Scientist: The target is soybean pterocarpan synthase 1: TYYSSLTPTLLGFREEQFTHLHFFFHDVVTGPKPSMVFIAEPNGKAKDALPFGTVVAMDDPLTVGPEQDSKLVGKAQGIYTSISQEEMGLMMVMTMAFTDGDFNGSTISVLGRNMIMSEPVREMAIVGGTGAFRFARGYAQARFYSVDFTKGDAIVEYDVFVNHY

The starting minibinder is: MEQEELEEFTKKLGEKLNKFVEENEADMQIQELMLVLAKGVILRAARSPEPMTEEDLEEYAEEIKETAKKYMNQ

Predicted structure:
């Protein structure tokens, strides 16, 4: 047979844990090593700033504090796309891969709508993870922290609440 | 578009957007909207085979400002 039953004990599950992660997410649009790249846009409609259907790939640093030189704790890697025809909204599909502390080598997976004009704090689902976050569920809350229009850079503050085993 | 040209384009666009924010007292949510739109423009400019013109800059800046005003009037 191609399947068998398992128990949480056989998988090495511990008591359910609830973890709060807090970090800053950095968009770097210009300079010698930008963190994002435009990979698709709908048709040839010129002059729309961010057309419905635009797709951007990202590899954004996550840091302890908002400062440019703050300690790196991980990377947010994935895509986001403009998904609303009537208001400004993004679909975020990304993995947050940690490189520091107890969760070094572990990831969480985020899938959610980021409707930036609906609420100051946007909530997105945690749909899974790897390593320490295997079977994780939870939510991420994104809050705009700062902008530098002359560089095109943004800093977004994240609070992530995950349960895992 | 070469890196130096992109950085100059971005700086010019940003100066126009900063002026709009100051003159209209745009809040952080409006500023976030404007930045998301500006990123779209900058990323498109980055892959453009030809440099963006001053006319292109003005048209994109006006589109971003018009969009911001629309949400500010809601």
């Amino acid at each position: 047979t191609y399947y068998s039953s398992l128990t949480p004990t056989l998988l090495g599950f511990r008591e359910e844990q609830f973890t709060h992660l807090h970090f800053f997410f950095h968009d770097v649009v210009t300079g010698p090593k930008p963190s994002m790249v435009f990979i698709a846009e709908p048709n040839g409609k010129a002059k729309d700033a961010l057309p419905f259907g635009t797709v951007v790939a990202m590899d954004d640093p996550l840091t302890v504090g908002p400062e440019q030189d703050s300690k790196l704790v991980g990377k947010a890697q994935g895509i986001y796309t403009s998904i609303s025809q009537e208001e400004m909204g993004l679909m975020m599909v990304m993995t947050m891969a940690f490189t520091d502390g107890d969760f070094n080598g572990s990831t969480i997976s985020v899938l959610g709508r980021n409707m930036i004009m609906s609420e100051p704090v946007r909530e997105m689902a945690i749909v899974g993870g790897t390593g320490a976050f295997r079977f994780a569920r939870g939510y991420a809350q994104a809050r705009f922290y700062s902008v530098d229009f002359t560089k095109g850079d943004a800093i977004v503050e994240y609070d992530v609440f995950v349960n895992h085993y | 578009m070469e890196q130096e040209e992109l950085e100059e384009f971005t700086k010019k666009l940003g100066e126009k957007l900063n002026k709009f924010v100051e003159e209209n007292e745009a809040d952080m949510q409006i500023q976030e909207l404007m930045l998301v739109l500006a990123k779209g423009v900058i990323l498109r400019a980055a892959r453009s085979p030809e440099p963006m013109t001053e006319e292109d800059l003005e048209e994109y800046a006006e589109e971003i400002k018009e969009t911001a005003k629309k949400y500010m009037n809601q």

Every structure and binding effect we discuss is predicted rather than measured.

Suppose I change binder Leu35 to Ile. On helix 2, the leucine rests against target Val147, Phe149, Gly152 and Ala154. What happens to binding?

Colleague: Predicted binding drops sharply, so the starting design stays. No reliable pose emerges to explain why. Isoleucine branches nearer the backbone, which may alter the fit.

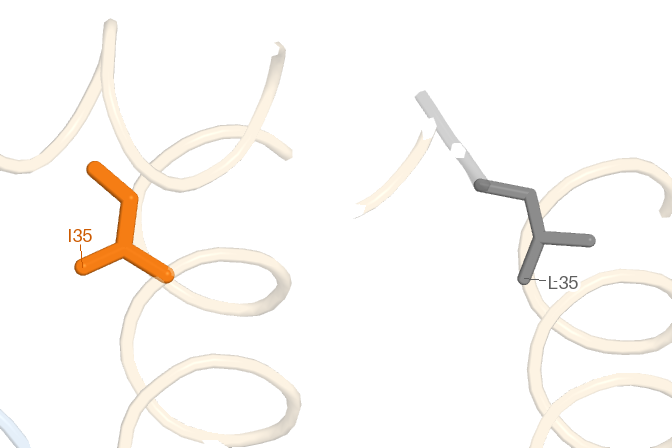
Leu35 to Ile, with the old binder overlaid on the new pose, the old side chain gray, the new one orange, and no target residues (otherwise blue) near enough to draw. Throughout, dashed lines are the polar contacts of just the one model drawn; only those that persist from model to model count as bonds in the text.

Scientist: Does pairing Leu35 to Ile with Lys39 to Gln damage the interface? That helix 2 lysine touches target Val29 and forms a salt bridge with target Asp27.

Colleague: Yes, predicted binding suffers badly, and neither change is kept. The binder's placement is again uncertain, so I can't tell what glutamine contributes.

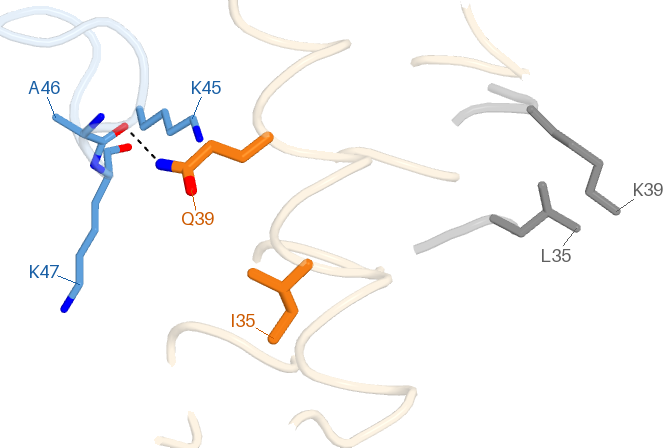
Leu35 to Ile and Lys39 to Gln, with the old binder overlaid on the new pose near target Lys45, Ala46 and Lys47.

Scientist: Binder Gln29, on helix 2, hydrogen-bonds to the backbone of target Ile116 and Met117 and leans on the latter. How does Gln29 to Ile affect the favourability of binding?

Colleague: It goes down in the prediction, so glutamine stays. Isoleucine still touches target Met117, but its side chain cannot form hydrogen bonds, which probably explains the loss.

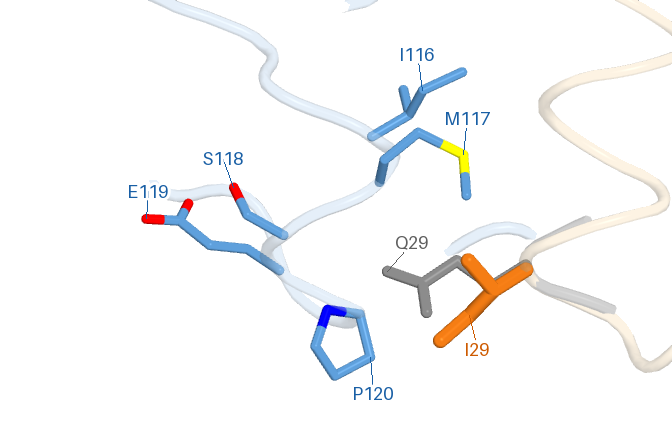
Gln29 to Ile beside target Ile116 through Pro120.

Scientist: What happens if I combine Gln31 to Met with Leu35 to Ile? Both sit on helix 2, where the glutamine shares target Phe149 with the leucine.

Colleague: Predicted binding increases, making this mutant the best design so far. Binder Met31 reaches target Val147 as well as Phe149, while Ile35 retains leucine's partners. Since isoleucine alone fares badly, methionine makes the difference, plausibly by covering this hydrophobic patch more fully.

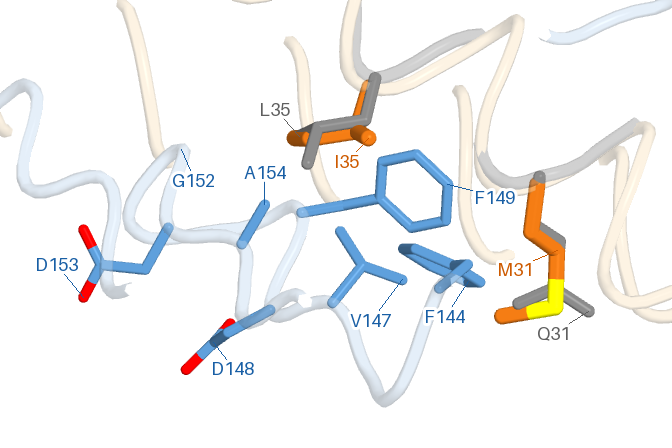
Gln31 to Met and Leu35 to Ile near target Phe144, Val147, Phe149 and Ala154.

Scientist: On that new design, does Gln29 to Leu harm the interface? The glutamine still bonds to the backbone of target Ile116 and Met117.

Colleague: Yes, binding is expected to suffer, and the change is dropped. Leucine touches target Pro120 instead. New polar contacts appear elsewhere, but apparently don't repay the lost hydrogen bonds.

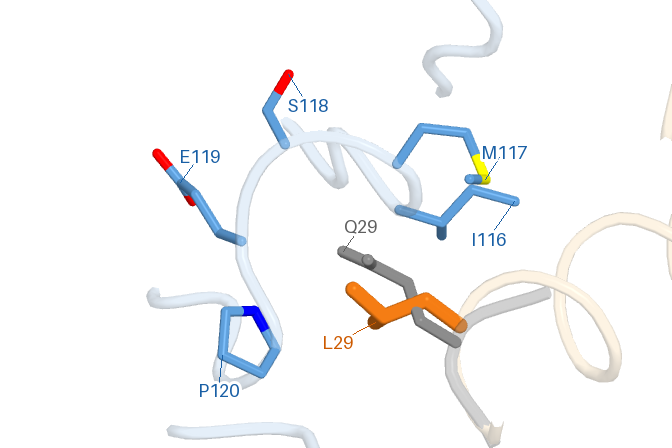
Gln29 to Leu beside target Ile116 through Pro120.

Scientist: Binder Glu25 lies in a loop, without lasting target contact. How does Glu25 to Lys affect the favourability of binding?

Colleague: It goes up slightly in the prediction, so lysine carries forward. It has no steady partner either, so the contacts don't explain the gain.

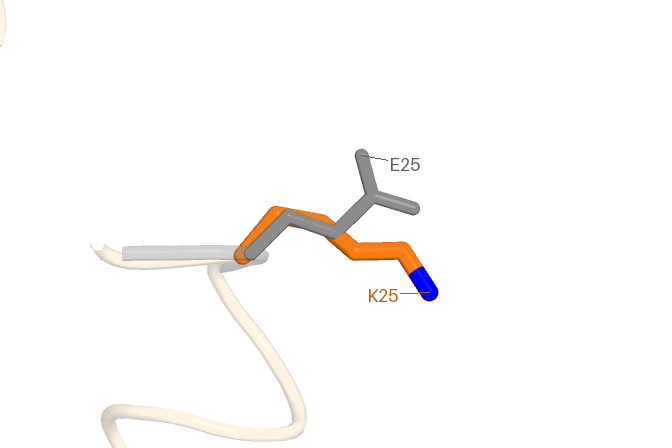
Glu25 to Lys, with no target residue near enough to draw.

Scientist: Say I introduce Asn18 to Tyr on helix 1 along with Ile35 to Lys. Both old residues touch target Phe149, and the isoleucine also meets target Val147, Gly152 and Ala154. What happens?

Colleague: Predicted binding falls steeply, with no dependable pose, and both are discarded. Burying a charge in a hydrophobic patch could be costly, but the bulky tyrosine may also be responsible.

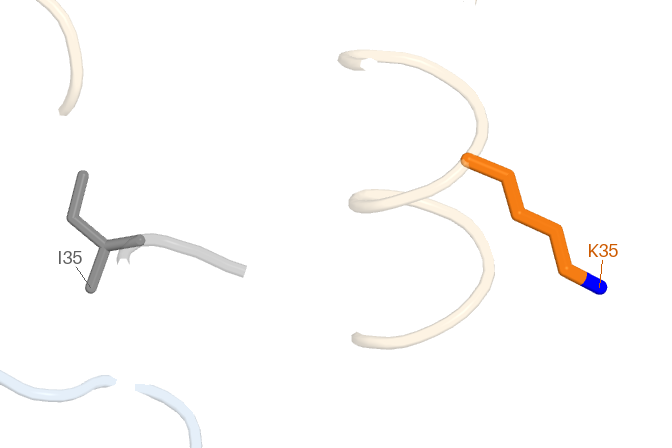
Ile35 to Lys, with the old binder overlaid on the new pose and no target residue within drawing range.

Scientist: Would Lys39 to Gln alone damage the best design so far? It replaces the lysine that touches target Val29 and pairs with target Asp27.

Colleague: No, it is predicted to benefit binding, and it is kept. Glutamine retains both neighbours, hydrogen-bonding to target Asp27 and also to the backbone of target Gly152. A neutral amide may link these groups at a lower cost of shedding water. The earlier poor mutant containing it had Ile35 without Met31, so context seems to matter.

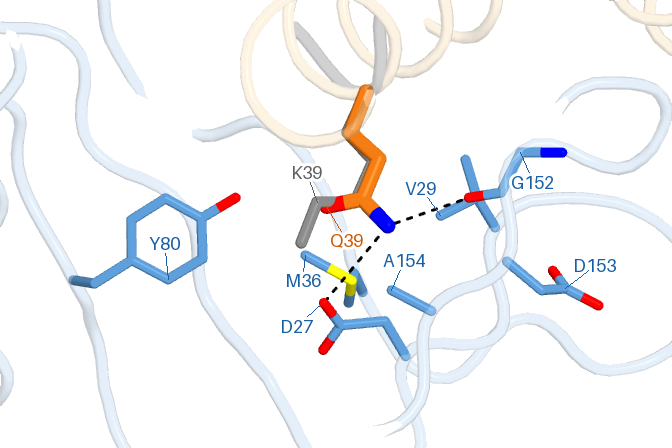
Lys39 to Gln among target Asp27, Val29, Tyr80 and Gly152.

Scientist: Binder Met28, on helix 2, lies against target Phe144. Is binding more or less favourable with Met28 to Val?

Colleague: Predicted binding is essentially unaffected, so methionine stays. Valine also reaches target Phe144, suggesting a smaller hydrophobic side chain suffices.

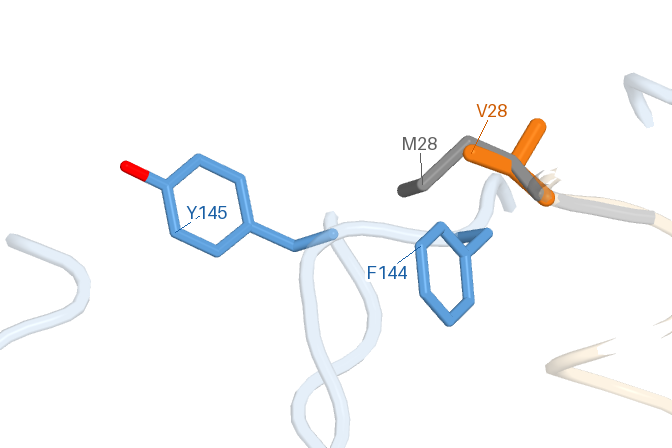
Met28 to Val beside target Phe144 and Tyr145.

Scientist: What happens with Glu32 to Val plus Tyr71 to Ala? The helix 2 glutamate touches target Ile116 and Phe144 and forms a salt bridge with target Arg122. The helix 3 tyrosine meets target Glu87 and Met117 and hydrogen-bonds to the target's Met88 backbone.

Colleague: Computed binding decreases, so neither is adopted. Valine keeps the hydrophobic contacts without the salt bridge, and alanine retains only target Met117. Either loss could matter, and this mutant can't separate them.

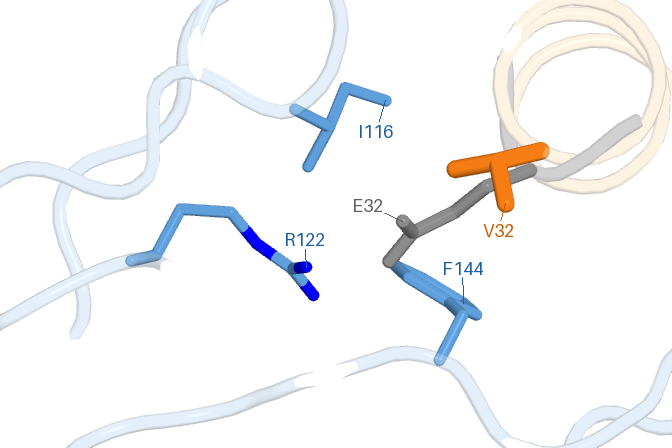
Glu32 to Val near target Ile116, Arg122 and Phe144.

Scientist: Does Gln29 to Met with Ile35 to Tyr hurt the interface? The glutamine bonds to the target's Ile116 and Met117 backbone, while the isoleucine now touches target Phe144 alongside its earlier partners.

Colleague: No, binding is expected to hold, though neither change carries forward. Methionine lies along target Met117, Glu119 and Pro120. Tyrosine leaves target Phe149, reaches target Asp27 and Asp153, and hydrogen-bonds to the target's Gly152 backbone. These gains may offset glutamine's lost bonds.

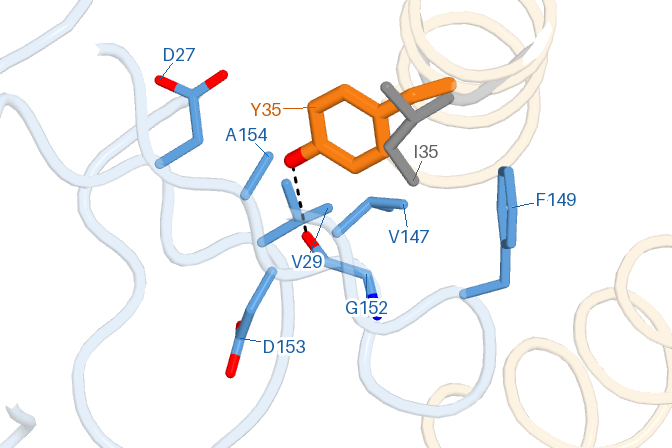
Ile35 to Tyr among target Asp27, Val147, Phe149 and Gly152.

Scientist: How does Glu32 to Met alone affect favourability, given the glutamate's contacts with target Ile116, Phe144 and Arg122?

Colleague: It is about unchanged in the prediction, and glutamate stays. Methionine nestles against target Phe144 and Val147, so hydrophobic contact can apparently stand in for the salt bridge.

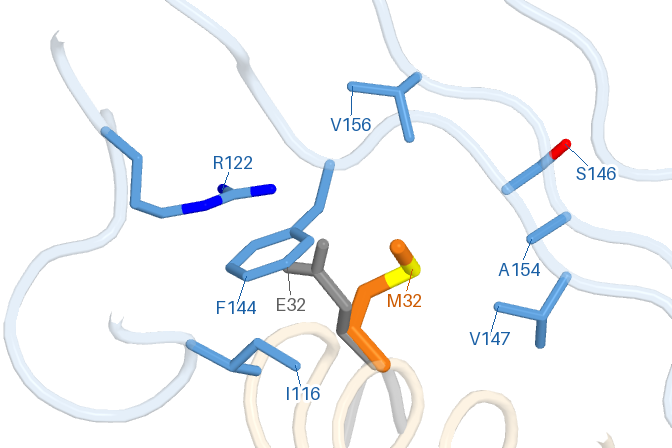
Glu32 to Met near target Ile116, Arg122, Phe144 and Val147.

Scientist: Suppose I change Gly14 to Thr and Val21 to Phe on helix 1. The glycine only grazes target Phe149 and Thr150, and the valine contacts that same phenylalanine. What happens?

Colleague: Predicted binding decreases greatly, so both are rejected. Threonine presses against target Phe149 and Thr150, and the new phenylalanine against target Val147 and Phe149. Meanwhile, binder Glu7, Asn18 and Met31 lose contacts with target Gly31, Phe149 and Val147, respectively. Added bulk may displace the helix, though I can't blame either change individually.

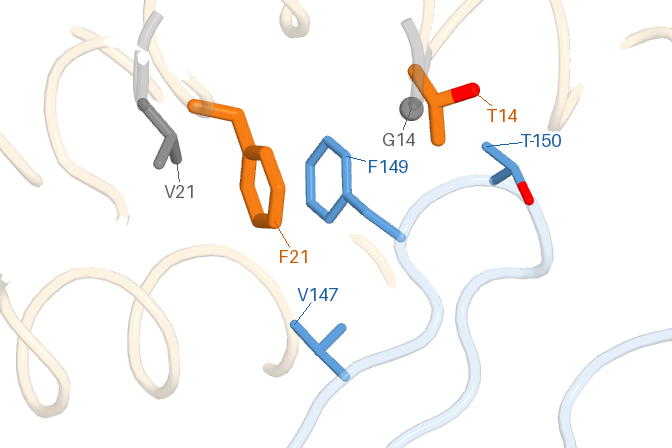
Gly14 to Thr and Val21 to Phe beside target Val147, Phe149 and Thr150.

Scientist: Binder Val36, on helix 2, touches target Ile116. Does Val36 to Phe damage the interface?

Colleague: No, modelled binding holds, and valine stays. The ring also reaches target Met88 and Leu90, but binder Arg44 loses its salt bridge to target Glu41, perhaps cancelling the benefit.

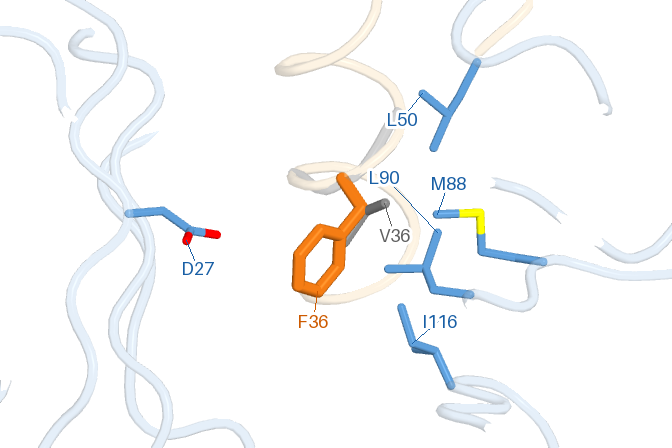
Val36 to Phe among target Met88, Leu90 and Ile116.

Scientist: Which design is best overall?

Colleague: The one combining Glu25 to Lys, Gln31 to Met, Leu35 to Ile and Lys39 to Gln, predicted to bind far better than the start: MEQEELEEFTKKLGEKLNKFVEENKADMQIMELMIVLAQGVILRAARSPEPMTEEDLEEYAEEIKETAKKYMNQ

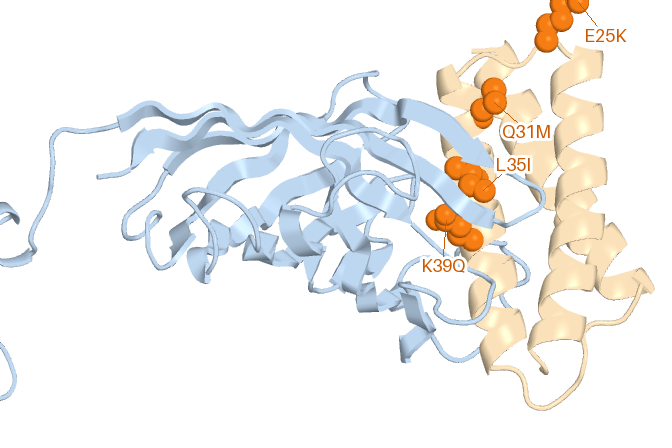
The final complex, with the target pale blue, the binder pale orange and the changed side chains as orange spheres.

Scientist: So what does this target want from a binder?

Colleague: The predictions favour an interface centred on helix 2, with hydrophobic side chains covering target Phe144, Val147 and Phe149. Binder Met31 stands out, and Ile35 fares well only in its company. They also favour glutamines at binder positions 29 and 39, which hydrogen-bond to the target backbone, the latter also to target Asp27. Binder positions 28, 32 and 36 tolerate valine, methionine and phenylalanine, respectively, without clear gain.

On the binder, the predictions argue against isoleucine or leucine at 29, and against the pairs Tyr18 with Lys35, Val32 with Ala71, and Thr14 with Phe21. Around target Phe149, they favour snug hydrophobic cover, seemingly without buried charge or crowding from helix 1.